Biochemist: This site on the bacterial DNA ligase D 3'-phosphoesterase domain-containing protein mixes greasy leucines and phenylalanines with lysines and an arginine. How does a minibinder cover the hydrocarbon while accommodating the charges?

Target sequence: MNKHLRFVVHEHHATSLHWDFRLEMPEDSNDSTSTMILKSWAVPKGPPEKPNEKRLAIQTPDHAIEYIDFEGEIEEGNYGAGKVTIWDNGNYELEKRTDTEYKFTLKGKRLTGSYALFHPKTFQNNQFLFIKHTDQ

Starting binder: DEEEEEEEEEEEDEEEEEEDEEAEAFLMVAVEDAYDLFEEGNGFPKIYAELIESMFKKNPKFAKLLSRLSPKTFEYFLKLMAKFLKLQ

Structure prediction before any mutation:
Amino acid sequence: MNKHLRFVVHEHHATSLHWDFRLEMPEDSNDSTSTMILKSWAVPKGPPEKPNEKRLAIQTPDHAIEYIDFEGEIEEGNYGAGKVTIWDNGNYELEKRTDTEYKFTLKGKRLTGSYALFHPKTFQNNQFLFIKHTDQ
Amino acid sequence: DEEEEEEEEEEEDEEEEEEDEEAEAFLMVAVEDAYDLFEEGNGFPKIYAELIESMFKKNPKFAKLLSRLSPKTFEYFLKLMAKFLKLQ
Repeated sequence: MNKHLRFVVHEHHATSLHWDFRLEMPEDSNDSTSTMILKSWAVPKGPPEKPNEKRLAIQTPDHAIEYIDFEGEIEEGNYGAGKVTIWDNGNYELEKRTDTEYKFTLKGKRLTGSYALFHPKTFQNNQFLFIKHTDQ
Repeated sequence: DEEEEEEEEEEEDEEEEEEDEEAEAFLMVAVEDAYDLFEEGNGFPKIYAELIESMFKKNPKFAKLLSRLSPKTFEYFLKLMAKFLKLQ
């Protein structure tokens, strides 16, 4: 009964400053024994921090779970060159996961409360809206 | 039987309205985020160039979505388009 999944927000000082939001979860939503991965989104303005705040998030390739603790510099000439630091991290609770929607509660140092990532059907599959809900 | 057909048509119309509202909210946020980042001197990141191109080419309701934007958001969109064309 270990439902304490982890999340991380990497701050990435690359060509353009952005934040990478990553959620630990099983690769196959129908198989809890599948390989754990980091579902990942690039968030150019950073995750929503205020209630009812919305941000554009672009889903990027899954990362290996070991990347969750990464901090360091990626050398020039490599994909994603620049400095990466941990901006926030913690546990989270996954409440809903479908092809178009994730609902979850974050328990980070900066990000707390109820959030959603949702993909409009009429847009490309990697284009999500990242929303912080109003707390009760 | 006629009631079932009418209910199906009403349900389909309601689903389309929900999709339009979701797409409108997404367009509004994407336009405002891109404009803010450009005005802050962060340039026009490749992600936003790809997003703009996708909106033009792959959303069959794009003109309808544009007509639903607030005047402020539409002004931001026009400014972004002018800048995007200069970069090409």

Structural biologist: We can compare each design with the best so far, which we'll call the reference. Every structure and every effect on binding here is computed rather than measured.

Biochemist: What does D33E/N59Y do?

Structural biologist: It ranks higher and becomes the reference. The starting binder has no reliable placement, but now Glu33, in its first helix, lies against the target's Lys45, Arg55 and Leu56 and hydrogen-bonds to the Leu56 backbone. Tyr59, in a binder loop, meets target Thr122. Glutamate's extra methylene may supply the reach for that bond, though either mutation could be responsible.

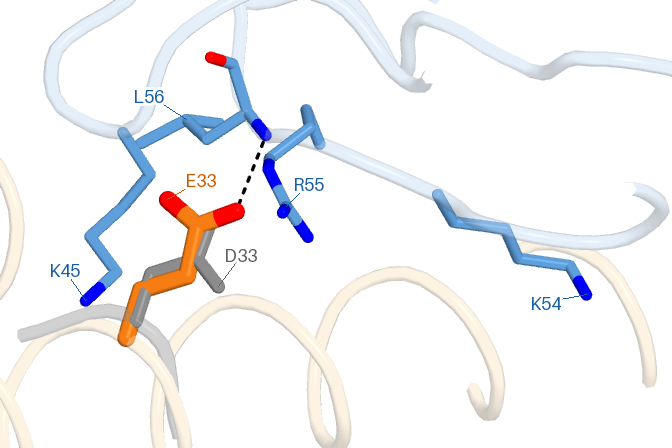
D33E, with the old side chain gray, the new one orange, and target Lys45, Arg55 and Leu56 blue. In every panel, a dashed line is a polar contact in that particular model; a bond that most other predictions lack is treated as absent in the text.

Biochemist: And E22L/L37F?

Structural biologist: Predicted binding is stronger, so both first-helix mutations stay. Glu22 touches only target Phe118, whereas Leu22 also reaches Pro120 and Leu129, a nonpolar patch that plausibly prefers hydrocarbon to a carboxylate. Phe37 keeps leucine's contact with target Lys45 and adds Pro44.

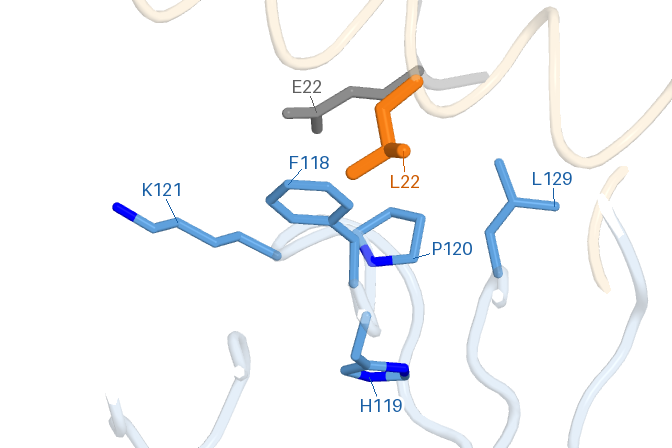
E22L beside target Phe118, Pro120 and Leu129.

Biochemist: What about F26R?

Structural biologist: It is expected to reduce affinity. Phe26, in the first helix, nestles among the target's Leu56, Pro120, Phe123, Gln127, Phe128 and Leu129. Arginine retains Pro120 and Phe123 and hydrogen-bonds to the Gln127 backbone, which apparently cannot repay the lost packing and the cost of putting a charge in greasy surroundings.

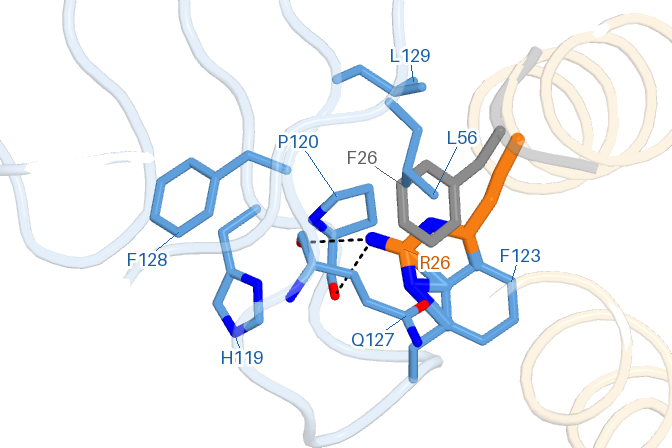
F26R among target Leu56, Pro120, Phe123, Gln127 and Leu129.

Biochemist: How does E15N/E33H/E40M fare?

Structural biologist: It ranks far lower, with no dependable pose. The reference's Glu15 forms a salt bridge with target Lys121, Glu33 makes its backbone bond, and Glu40 grazes target Lys45. Removing these first-helix acids may spoil the match to a basic surface, but their effects cannot be separated.

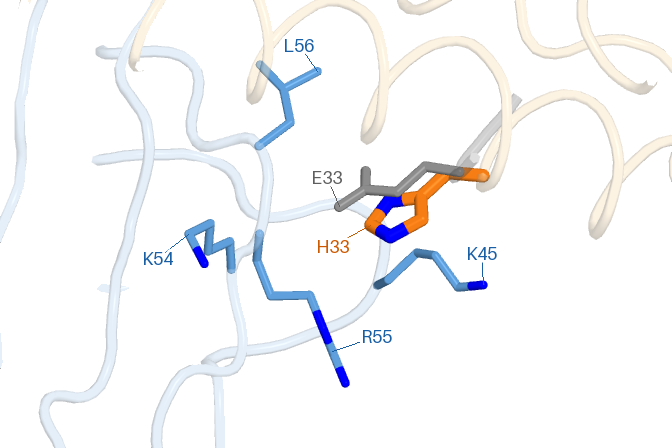
E33H near target Lys45, Arg55 and Leu56.

Biochemist: And A25Y/E33L/Y59I?

Structural biologist: Predicted binding is much weaker, and the placement is again uncertain. In the reference, Ala25 just brushes target Leu129 and Tyr59 rests on target Phe123. Tyrosine might crowd position 25, isoleucine gives up an aromatic ring, and a leucine side chain cannot make Glu33's hydrogen bond.

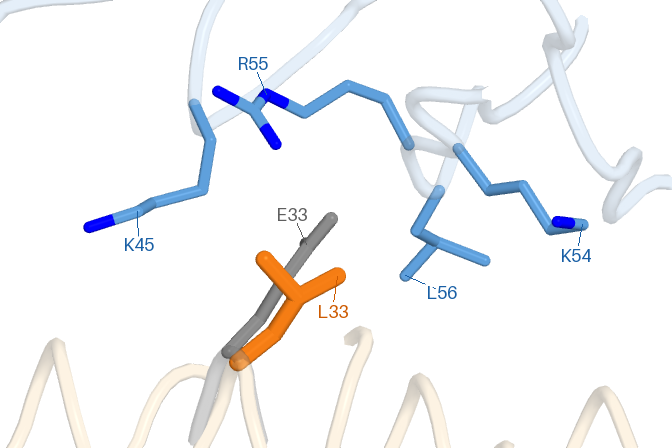
E33L laid onto the reference pose, with target Lys45, Arg55 and Leu56.

Biochemist: What happens with I47M?

Structural biologist: The ranking is essentially unchanged, so Ile47 stays. Either side chain touches target Ile58 from the second helix. Binder Phe44 picks up the target's Ser16 and Pro44, without evident benefit.

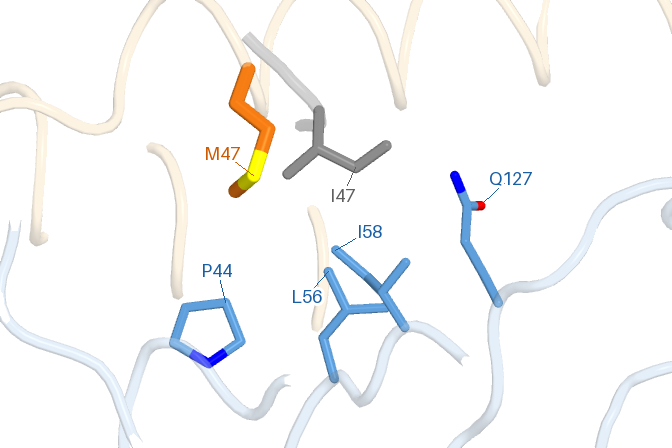
I47M with target Pro44, Leu56 and Ile58.

Biochemist: And A23V/L51V?

Structural biologist: It ranks about level, and neither mutation is kept. Val23, in the first helix, meets target Phe123 as alanine does. In the second helix, the shorter Val51 keeps target Gln127 but loses Leu56. Binder Glu19 gains a hydrogen bond to target Thr122, so small gains and losses may cancel.

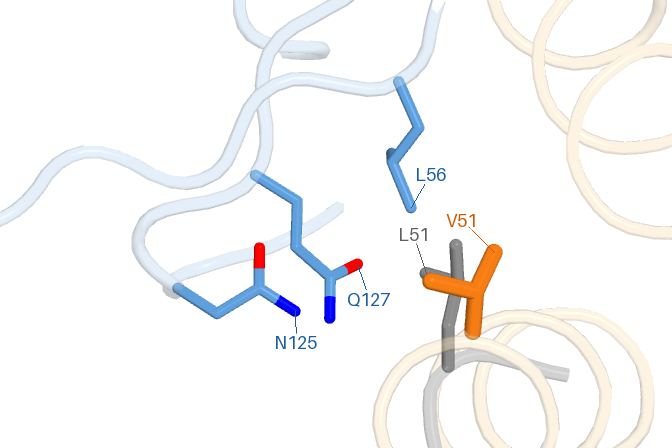
L51V beside target Leu56 and Gln127.

Biochemist: What about A23V/F26L/L51I?

Structural biologist: That combination is expected to enhance affinity and becomes the reference. Val23 now touches target Pro120 as well as Phe123, Ile51 preserves the contacts with target Leu56 and Gln127, and the Glu19 bond appears again. Leu26 keeps only Pro120 and Leu129 of phenylalanine's target partners, so a better design need not touch more residues. Unlike arginine, leucine keeps this spot nonpolar, but no single mutation can take the credit.

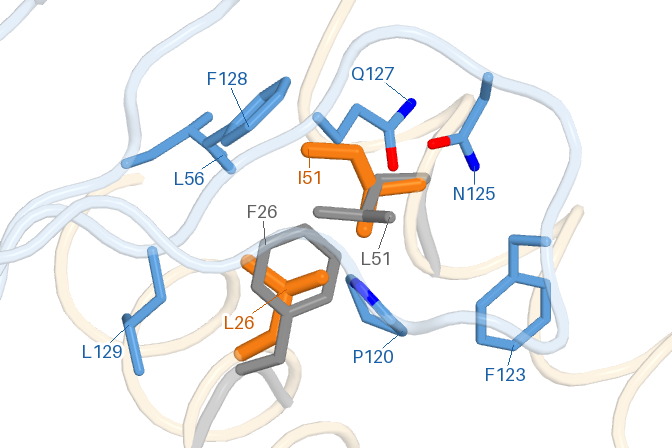
F26L and L51I with target Leu56, Pro120, Gln127 and Leu129.

Biochemist: How does Y48H/S54G/K58V compare?

Structural biologist: It ranks lower. All three sit in the second helix. His48 keeps tyrosine's contact with target Leu56 and adds Pro44. Target Phe123 loses binder residues 58 and 59, though it gains Leu26 and Met55. Position 54 has no lasting target contact either way, but glycine may loosen the helix.

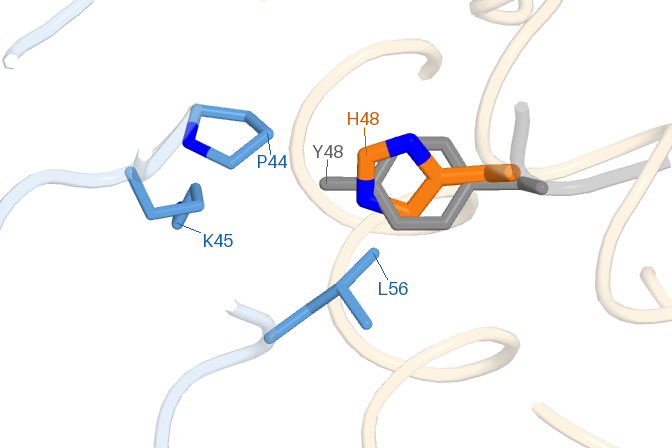
Y48H near target Pro44, Lys45 and Leu56.

Biochemist: And E33D/I47A?

Structural biologist: Predicted binding is far weaker. Asp33 forms a salt bridge with target Lys45, but the bond to the Leu56 backbone disappears, as does a bridge that binder Glu40 makes to Lys45 in the reference. Ala47 still touches target Ile58. The shorter acid seems to lack the necessary reach, although trimming residue 47 could also contribute.

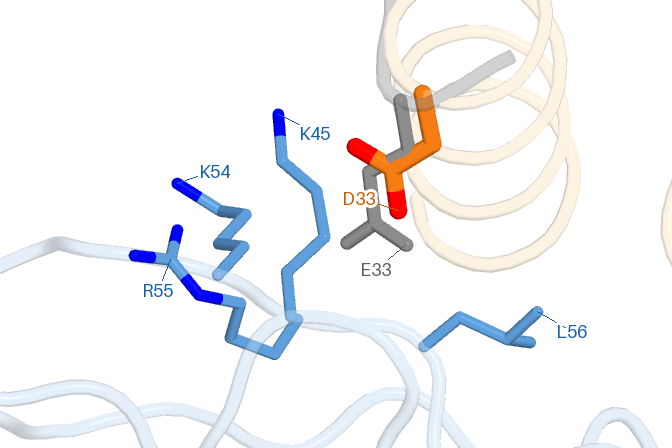
E33D beside target Lys45 and Leu56.

Biochemist: What does E33K/F37M give?

Structural biologist: A much lower rank, with no trustworthy pose. Lysine puts a positive charge where Glu33 lies against target Lys45, so repulsion is plausible. Methionine also removes the ring that covers the target's Pro44 and Lys45.

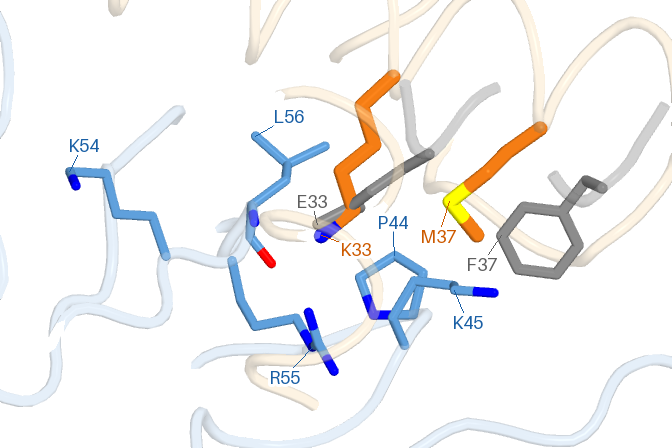
E33K/F37M laid onto the reference pose, with target Pro44, Lys45 and Leu56.

Biochemist: And V29I/E33Q?

Structural biologist: It is expected to reduce affinity sharply, and the binder cannot be placed with confidence. Val29, in the first helix, fits against the target's Lys54, Arg55, Leu56 and Leu129, where isoleucine might be too bulky. Glutamine has glutamate's length without its charge, so the charge may matter too.

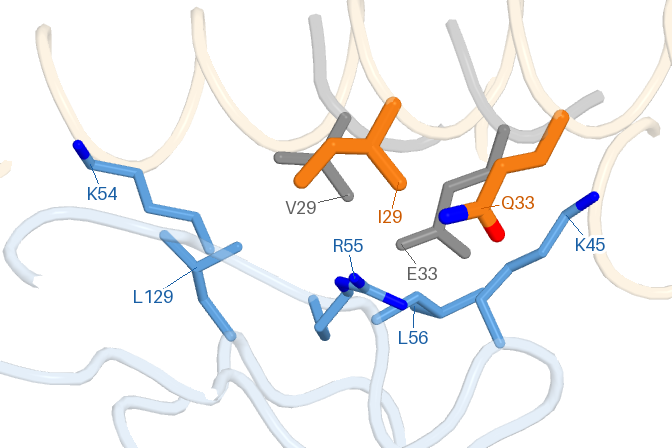
V29I/E33Q with target Lys45, Lys54, Arg55, Leu56 and Leu129.

Biochemist: What about E33T/S54A?

Structural biologist: It ranks far lower. Thr33 touches the target's Pro44 and Lys45, but the backbone bond and Glu40's salt bridge are gone. Neither serine nor alanine at binder position 54 holds a target contact, making threonine the likelier cause.

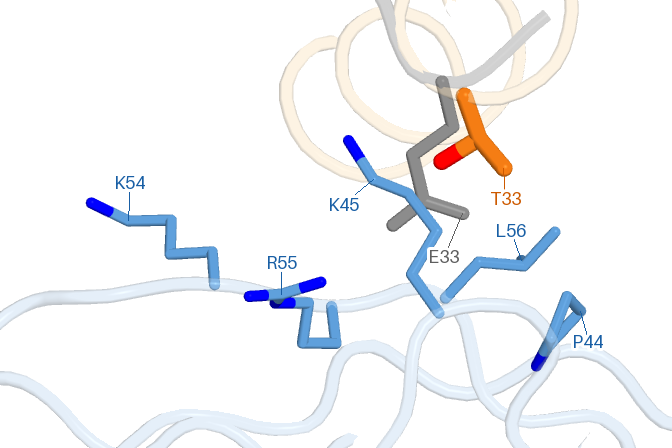
E33T near target Pro44, Lys45 and Leu56.

Biochemist: And E33F/K58Q?

Structural biologist: Predicted binding is weaker. Phe33 gives up the backbone bond and settles on the target's Pro44 and Lys45, while binder Phe37 loses both and Glu40 loses its bridge. Gln58 keeps lysine's contact with target Phe123 and hydrogen-bonds to the Gln124 backbone. That, with a new bond from binder Ser54 to target Asn125, may soften the loss.

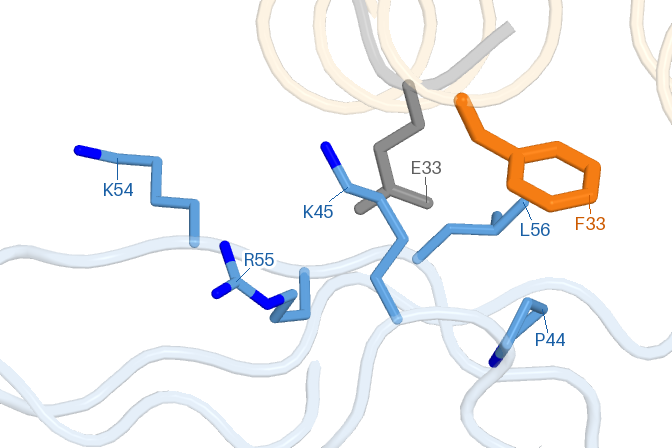
E33F beside target Pro44, Lys45 and Leu56.

Biochemist: What does P45A do?

Structural biologist: It ranks higher and is carried forward. Neither residue has a steady target contact from this second-helix position. However, neighbouring Phe44 gains the target's Ser16, His18 and Pro44, while Glu40's bridge lapses, Ile47 leaves target Ile58, and Ile51 leaves target Leu56. Proline restricts the backbone, so alanine may let the helix settle differently.

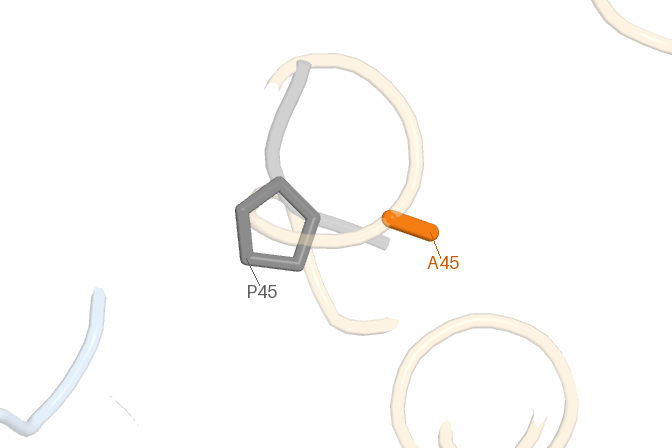
P45A, with no target residue close enough to be drawn.

Biochemist: And L27F?

Structural biologist: It is expected to reduce affinity. Neither side chain at this first-helix position engages the target consistently. Binder Glu19 loses its packing against target Thr122, but the contacts don't really explain the result.

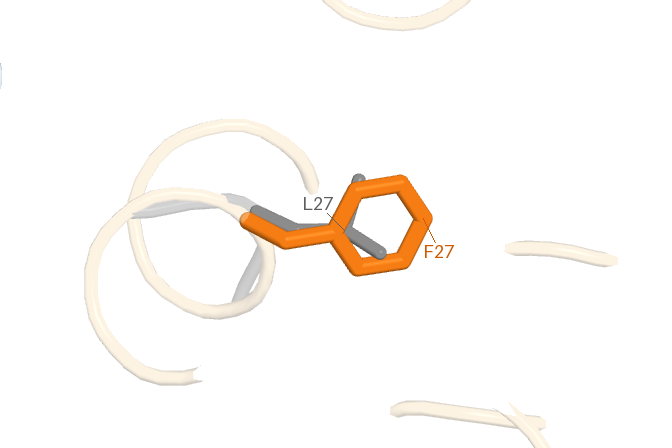
L27F, with no target residue near enough to show.

Biochemist: Which design is best overall?

Structural biologist: The one carrying E22L/A23V/F26L/D33E/L37F/P45A/L51I/N59Y. It ranks far above the start, and its interface is predicted with confidence.

Its sequence: DEEEEEEEEEEEDEEEEEEDELVEALLMVAVEEAYDFFEEGNGFAKIYAEIIESMFKKYPKFAKLLSRLSPKTFEYFLKLMAKFLKLQ

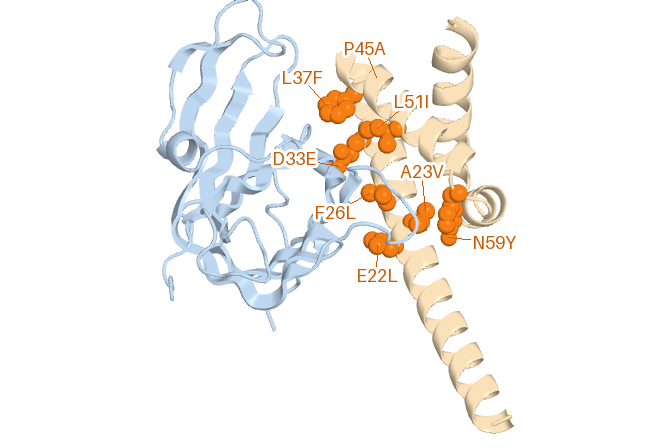
The final complex, with the target pale blue, the binder pale orange, and side chains that differ from the start as orange spheres.

Biochemist: So what does this target want from a binder?

Structural biologist: The predictions favor a nonpolar helical face, with Leu22, Val23, Leu26 and Val29 covering the target's Phe118, Pro120, Phe123, Leu129 and Leu56. Beside it they favor glutamate at 33, which lies by target Lys45 and Arg55 and reaches the Leu56 backbone. Every design replacing it ranks lower, though always with other mutations present.

Around that core, binder Phe37, Phe44 and Tyr48 gather on target Pro44, while Met55 and Tyr59 cover target Phe123. Polar groups line the edges, where binder Glu19 bonds to target Lys121 and Thr122, Asp36 pairs with target Lys45, and Asn42 bonds to target Ser16.

The single mutations argue against arginine at binder position 26, phenylalanine at 27 and proline at 45. The last two suggest that residues without steady target contacts deserve attention as well.